Designing a minibinder for the molybdopterin synthase sulfur carrier subunit of Micromonas pusilla

Target: MPRIKVLYFARAREVTGGLADETHDLPDDECHTDALRLALVAKHPGLESVLRTAVFAVNQEYSDGRVSLSERDEVAVIPPISGG

Starting binder: GNFSVNLVPPDYLKKALDRAKERVKEGKPKSYNMAAIALIKAAGYGWSPRELLRELLDVMDKEKAKKVLEILKENAKKEPSEEVLEEIADIIKN

The predicted pose of the binder on its target:
């Protein structure tokens, strides 16, 4: 199972209870950003609302659509600035 | 409180923008969208119109910068504002 390092910034860090990062294991045949999104919400339900407007950056590249992931890939969750 | 000050680091935003710009120069698929996303995020996290213009022009040629700007106009909601985007467009045109 590929191990994916997820970085939580801004509101995403708040809703995970202050986690700066976390490792997620994904199945070999479902190792991509859409599967990661589901795994993140399953573990941290508060991320559901955040992920509707957040952008993923895979290895410091902003993603558009589904991106395949590999062992030790880094995915940053980057929400918009919340106006409060 | 202060726990919420853990914003996206400026270095991270800069690196992500630089990678998108490299993809634009290489002609990679979806590279203009990646660059536009990077600029929208930079603007949302407080980068000034001058900083955005500098990044558009520094490592992209004028024609590529125009393509990225068009995607920005279509996709930006609050930041960058339409007035800022029009100002940038006028500068690039000249």
């Amino acid at each position: 199972m590929p191990r994916i390092k997820v970085l939580y910034f801004a509101r995403a860090r708040e809703v995970t209870g202050g986690l700066a990062d976390e490792t997620h294991d994904l199945p070999d045949d479902e190792c991509h950003t859409d599967a990661l999104r589901l795994a993140l919400v399953a573990k941290h339900p508060g991320l559901e609302s955040v992920l509707r407007t957040a952008v993923f950056a895979v290895n410091q590249e902003y993603s558009d659509g589904r991106v395949s992931l590999s062992e030790r890939d880094e995915v940053a969750v980057i929400p918009p600035i919340s106006g409060g | 409180g202060n726990f919420s000050v853990n914003l996206v680091p400026p270095d991270y935003l800069k690196k992500a923008l630089d990678r998108a710009k490299e993809r634009v120069k290489e002609g990679k698929p979806k590279s203009y969208n990646m660059a536009a996303i990077a600029l929208i995020k930079a603007a949302g996290y407080g980068w000034s119109p001058r900083e955005l213009l500098r990044e558009l022009l520094d490592v992209m040629d004028k024609e590529k910068a125009k393509k990225v700007l068009e995607i920005l106009k279509e996709n930006a909601k609050k930041e960058p504002s339409e007035e800022v985007l029009e100002e940038i467009a006028d500068i690039i045109k000249n």

Every structure and binding outcome here is a computational prediction, not a measurement.

Problem 1. Binder loop residue V8 rests against target F9. What does V8->M do?

Solution. Predicted binding is much weaker, and no reliable binding mode emerges. The longer methionine may not fit here. V8 stays.

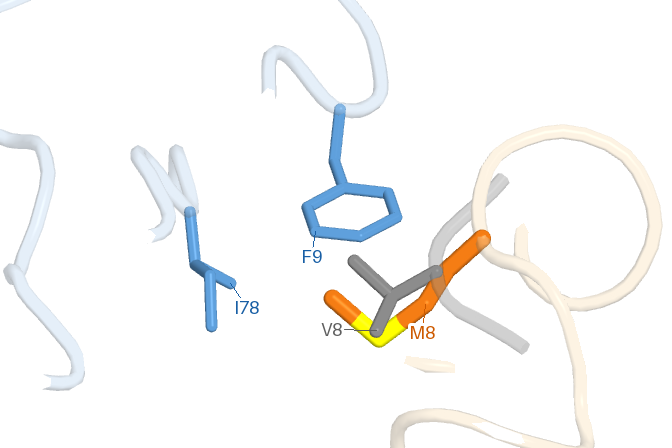
V8->M near target F9 and I78, with the old side chain gray, the new one orange and target residues blue. Here and below, any dashes link polar atoms that lie close in one sampled model; the description keeps to bonds found in a majority of the models.

Problem 2. Binder loop residue K77 makes no consistent target contact. Does K77->G matter?

Solution. It is expected to help and is kept. G77 only grazes target S82, but binder M34, K41 and Y45 gain contacts with target E61, P79 and A10, respectively. A more flexible loop may let the binder settle better.

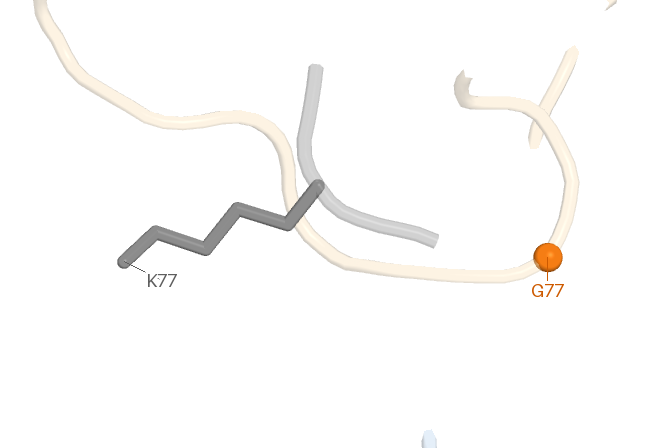
K77->G, with no target residue close enough to draw.

Problem 3. Y12, in the binder's first helix, lies against target F9, A57, Q60, A76 and I78. How does Y12->H fare?

Solution. It is expected to hurt badly, leaving the binder's placement uncertain. The smaller, more polar ring probably covers this largely hydrophobic patch poorly. Y12 remains.

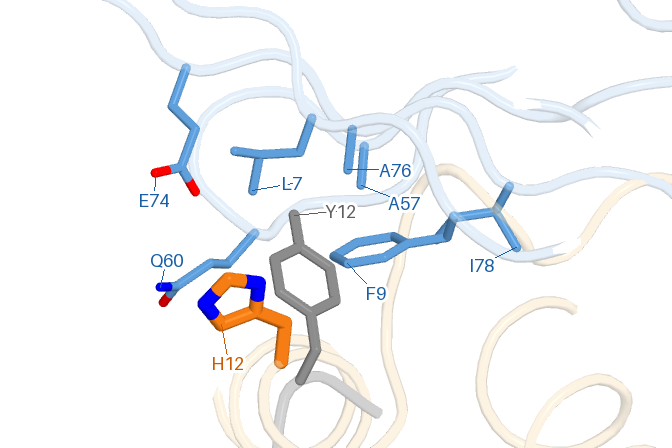
Y12->H among target L7, F9, A57, Q60, A76 and I78.

Problem 4. Binder loop residue F3 brushes target G17 and G18. What follows from F3->Y?

Solution. Predicted binding is about the same. Y3 meets target E14, apparently a peripheral contact of little value. The mutation is not kept.

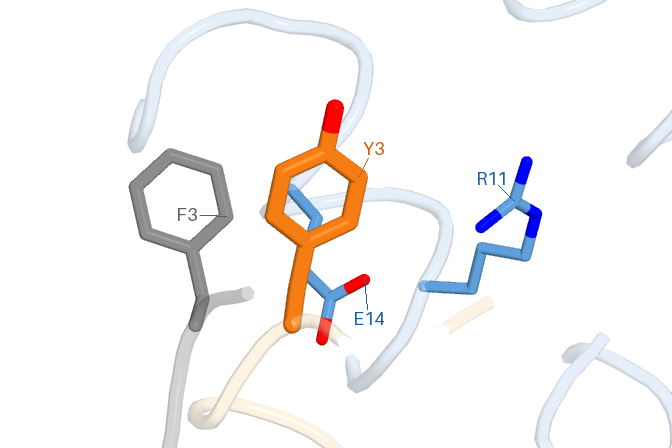
F3->Y near target R11 and E14.

Problem 5. K41, in the binder's second helix, contacts target V55, Y62 and I78 and hydrogen-bonds to the target's P79 backbone. What does K41->I do?

Solution. Predicted binding is much stronger, and I41 joins G77 in the best design so far. The hydrogen bond goes, but the packing remains, and binder L7 and Y45 now reach target S82. Isoleucine likely suits these hydrophobic neighbors because it covers them without burying a charge.

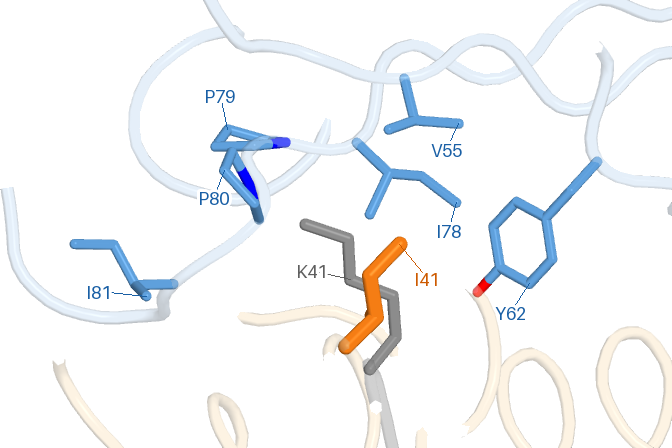
K41->I beside target V55, Y62 and I78.

Problem 6. Binder loop residue P80 sits against the target's own P80. What is the effect of P80->I?

Solution. The mutation is expected to hurt greatly and is dropped. Isoleucine keeps the contact, while binder V8 gains target I78 and binder Y45 loses target I81. These changes explain little, though proline's rigidity may support the loop.

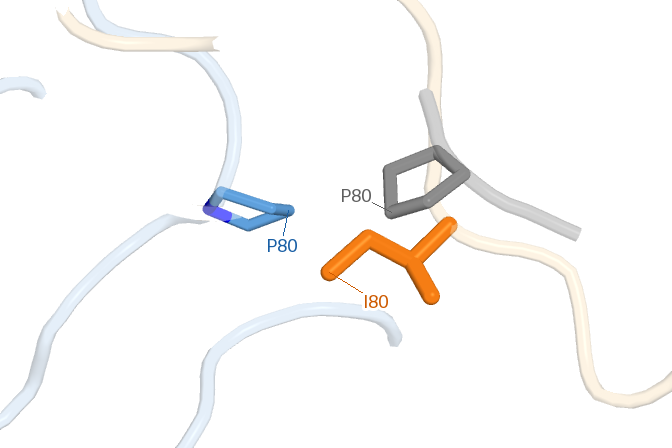
Binder P80->I opposite target P80.

Problem 7. Binder R19, in the first helix, hydrogen-bonds to the target's N59 backbone, touches Q60 and forms a salt bridge with E61. What about R19->Q?

Solution. Predicted binding falls sharply, with no dependable arrangement of the complex. Shorter, neutral glutamine cannot form the salt bridge, a plausible cause. R19 stays.

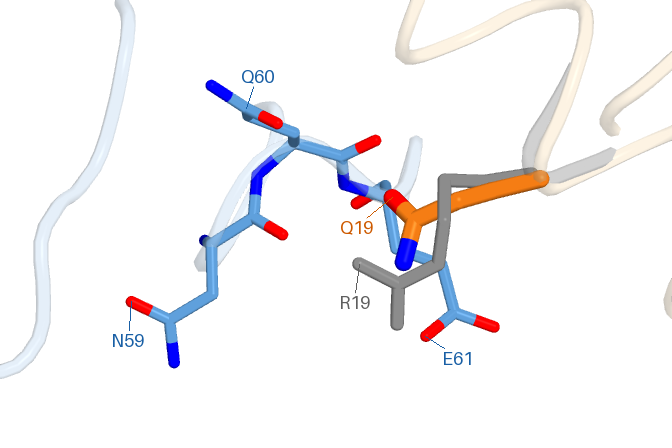
R19->Q near target N59, Q60 and E61.

Problem 8. Binder Y45, in the second helix, contacts target A10, P79, I81 and S82, hydrogen-bonding to the backbone at P79 and I81. How does Y45->F fare?

Solution. Much weaker binding is predicted, so Y45 remains. The ring still lies against target A10, I81 and S82 and adds I78, but the hydrogen bonds vanish. Tyrosine's hydroxyl probably anchors this target loop.

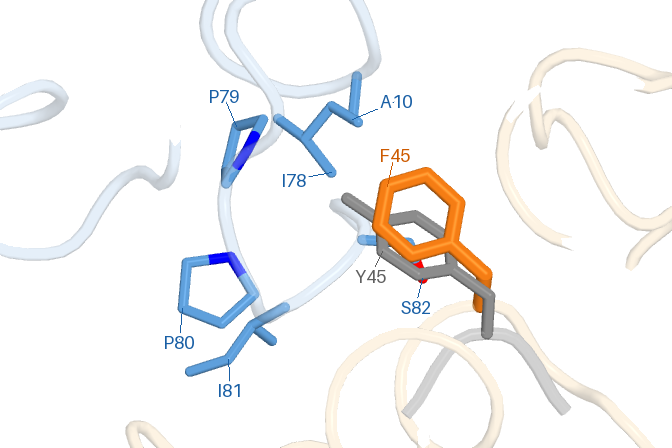
Y45->F beside target A10 and the stretch from I78 to S82.

Problem 9. This trial combines V8->T with N33->R, M34->K and A35->L in the second helix. Binder V8 touches target F9, N33 hydrogen-bonds to target D64, M34 grazes target E61 and Y62, and A35 has no regular contact. What happens?

Solution. Together they are expected to help, and all are carried forward. R33 forms a salt bridge with target D64, and K34 with target E61, while T8 and L35 make no lasting contact. Binder S4 gains hydrogen bonds to target Q60 and E74. Charge pairing is a likely reason, but no mutation can be credited individually.

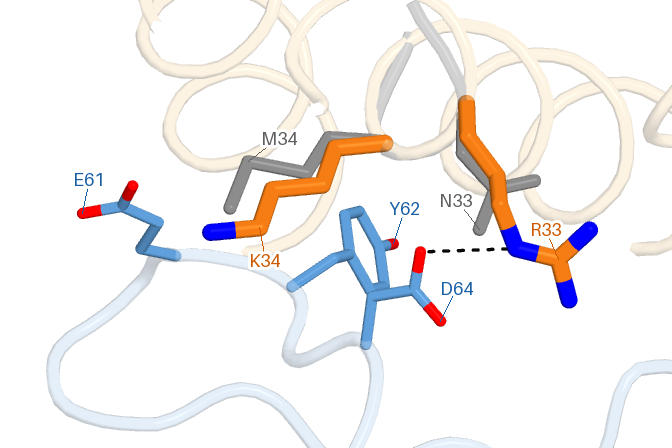
N33->R and M34->K near target E61, Y62 and D64.

Problem 10. Binder N2 grazes target E74, and binder G44 grazes target P80 to S82. Binder Y12 and Y45 cover their patches and now hydrogen-bond to the target backbone at Q60 and P79, respectively. What do N2->P, Y12->F, G44->E and Y45->F do together?

Solution. Predicted binding is far weaker, and the set is discarded. The binder shifts, and both tyrosine hydrogen bonds disappear. F12 keeps most of its packing, F45 holds only target I78, E44 meets target P80, and P2 has no stable contact. The missing hydroxyls may contribute, as trial 8 suggests for Y45.

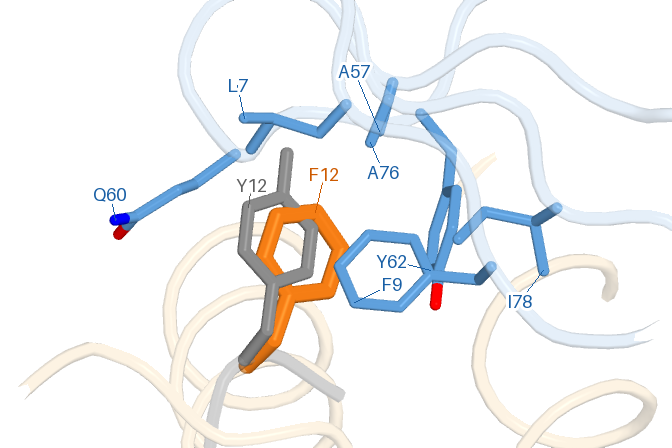
Y12->F among target L7, F9, A57, Q60, A76 and I78.

Problem 11. Binder F3 now rests on target Q60, Y12 covers the patch around target F9, and G44 and G77 skim target I81. What results from F3->S, Y12->Q, G44->L and G77->D?

Solution. The combination is expected to hurt severely, yields no trustworthy complex and is dropped. Losing the Y12 ring could be responsible, though the other mutations cannot be excluded.

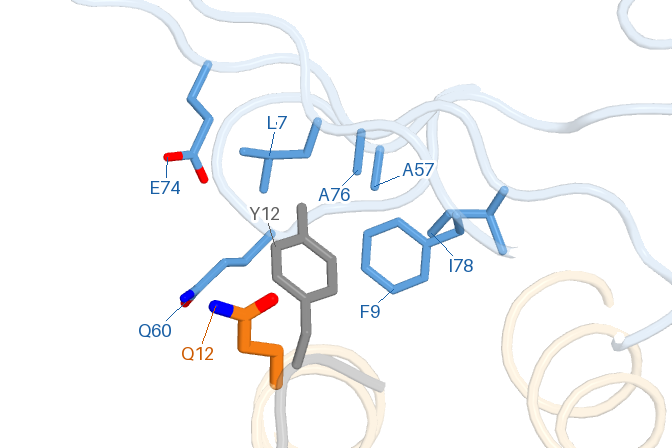
Y12->Q near target F9, A57, Q60 and I78.

Problem 12. Binder F3 contacts target Q60, and binder L13, in the first helix, contacts target I78. Binder V5 brushes target K5 and E74, and binder K78 brushes target I81. How do F3->V, V5->T, L13->V and K78->P fare?

Solution. Binding is predicted to weaken greatly, so none is kept. The binder moves, the new residues touch the target lightly at most, and binder S4 loses its hydrogen bonds. Smaller side chains at 3 and 13 may loosen the fit.

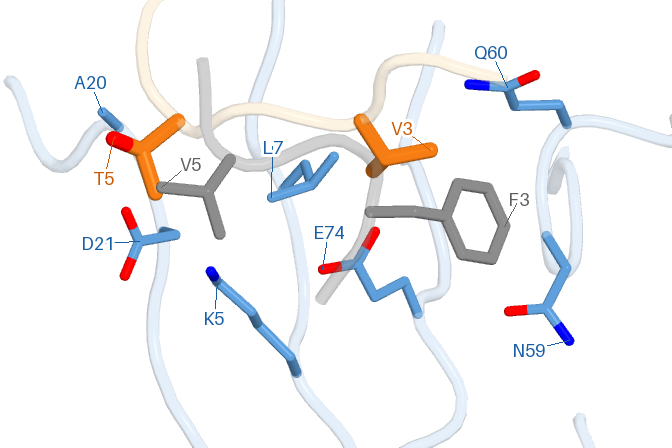
F3->V and V5->T near target K5, D21, Q60 and E74.

Problem 13. Binder Y12 and L13 both touch target I78, R19 engages target N59 to E61, and loop residue K30 has no consistent contact. What about Y12->H, L13->A, R19->F and K30->Q?

Solution. Predicted binding is much weaker, without a credible binding mode, and the set is dropped. This fits trials 3 and 7, where replacing Y12 or R19 alone is expected to hurt.

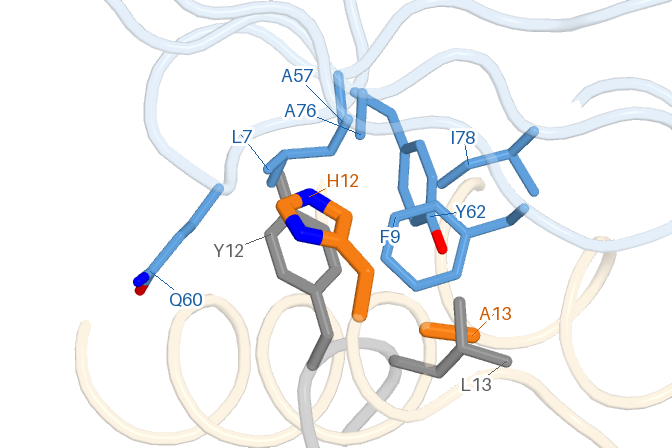
Y12->H and L13->A near target F9, Y62 and I78.

Problem 14. Binder A16, in the first helix, sits against target Y62. What does A16->N do?

Solution. It is expected to hurt considerably. N16 adds a hydrogen bond to the target's Y62 backbone, but those from binder S4 to target Q60 and binder R19 to target N59 disappear. A larger residue may push its neighbors out of position. A16 stays.

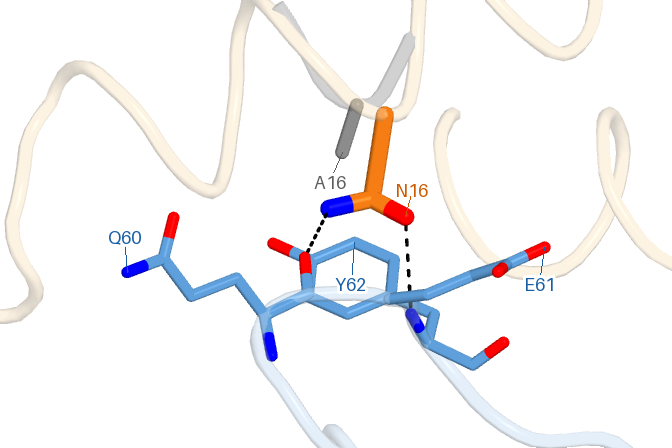
A16->N beside target Q60, E61 and Y62.

Problem 15. Binder S4 hydrogen-bonds to target Q60 and E74, L7 grazes target Q60, A16 touches target Y62, and Y45 bonds to the target's P79 backbone. What follows from S4->D, L7->E, A16->L and Y45->F?

Solution. Far weaker binding is predicted, and all are discarded. D4 and E7 make no lasting contact, and F45 lacks the hydrogen bond. L16 spreads onto target A57 and Q60, while binder Y12 loses target A57 and binder R19 its bond to target N59. Crowding, the missing hydroxyl and repulsion from target E74 could each contribute.

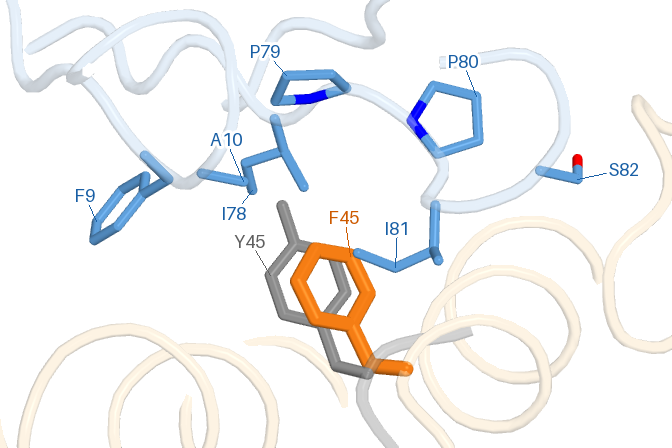
Y45->F near target A10, I78, P79 and I81.

Problem 16. Binder Y12 contacts target L7, F9, A57, Q60, A76 and I78 and hydrogen-bonds to the Q60 backbone. How does Y12->K fare?

Solution. Predicted binding drops steeply, and the binder has no reliable placement. A flexible, charged chain is probably a poor substitute for a broad ring on this patch. Y12 is retained.

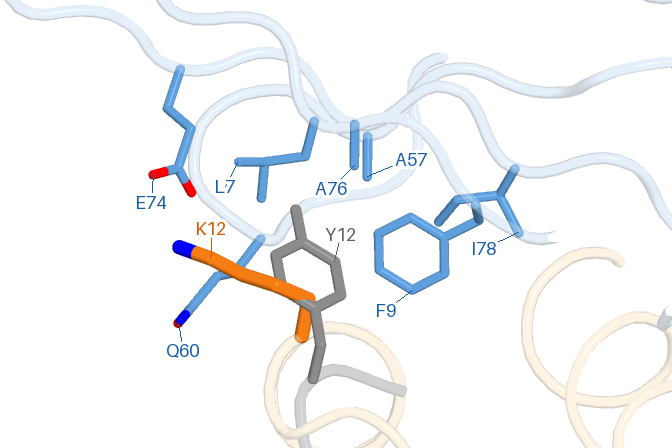
Y12->K among target L7, F9, A57, Q60, A76 and I78.

The best design overall comes from trial 9 and carries V8->T, N33->R, M34->K, A35->L, K41->I and K77->G. Its interface is modelled with confidence, and its predicted binding is much stronger than the starting binder's.

Final binder: GNFSVNLTPPDYLKKALDRAKERVKEGKPKSYRKLAIALIIAAGYGWSPRELLRELLDVMDKEKAKKVLEILKENAGKEPSEEVLEEIADIIKN

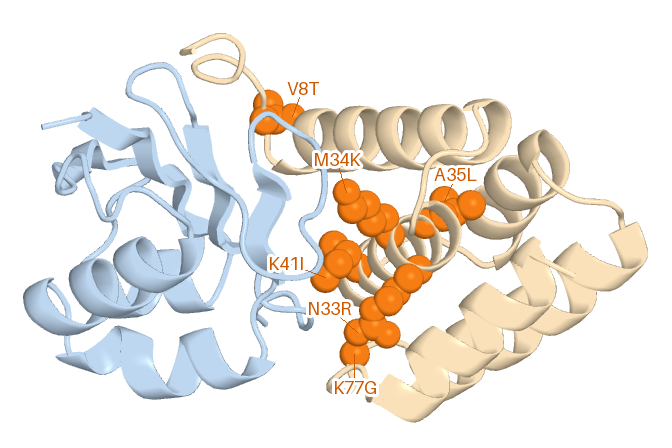
The final complex, with the target pale blue, the binder pale orange and mutated side chains as orange spheres.

For this target, the predictions favor a hydrophobic center with polar anchors around it. Binder position 12 suits tyrosine, covering the patch around target F9 and I78. Position 41 suits isoleucine, lying with binder I37 against target V55 and Y62. Position 45 needs a ring with a hydroxyl to bond to the target's P79 backbone. Positive side chains suit target E61 and D64, with the clearest evidence for binder R19 and support for R33 and K34 only as part of a group.

The predictions also favor a small alanine at binder position 16, glycine at 77 and proline at 80. They argue against methionine at 8, smaller polar or charged residues at 12, lysine at 41, and any new contact that costs the established hydrogen bonds.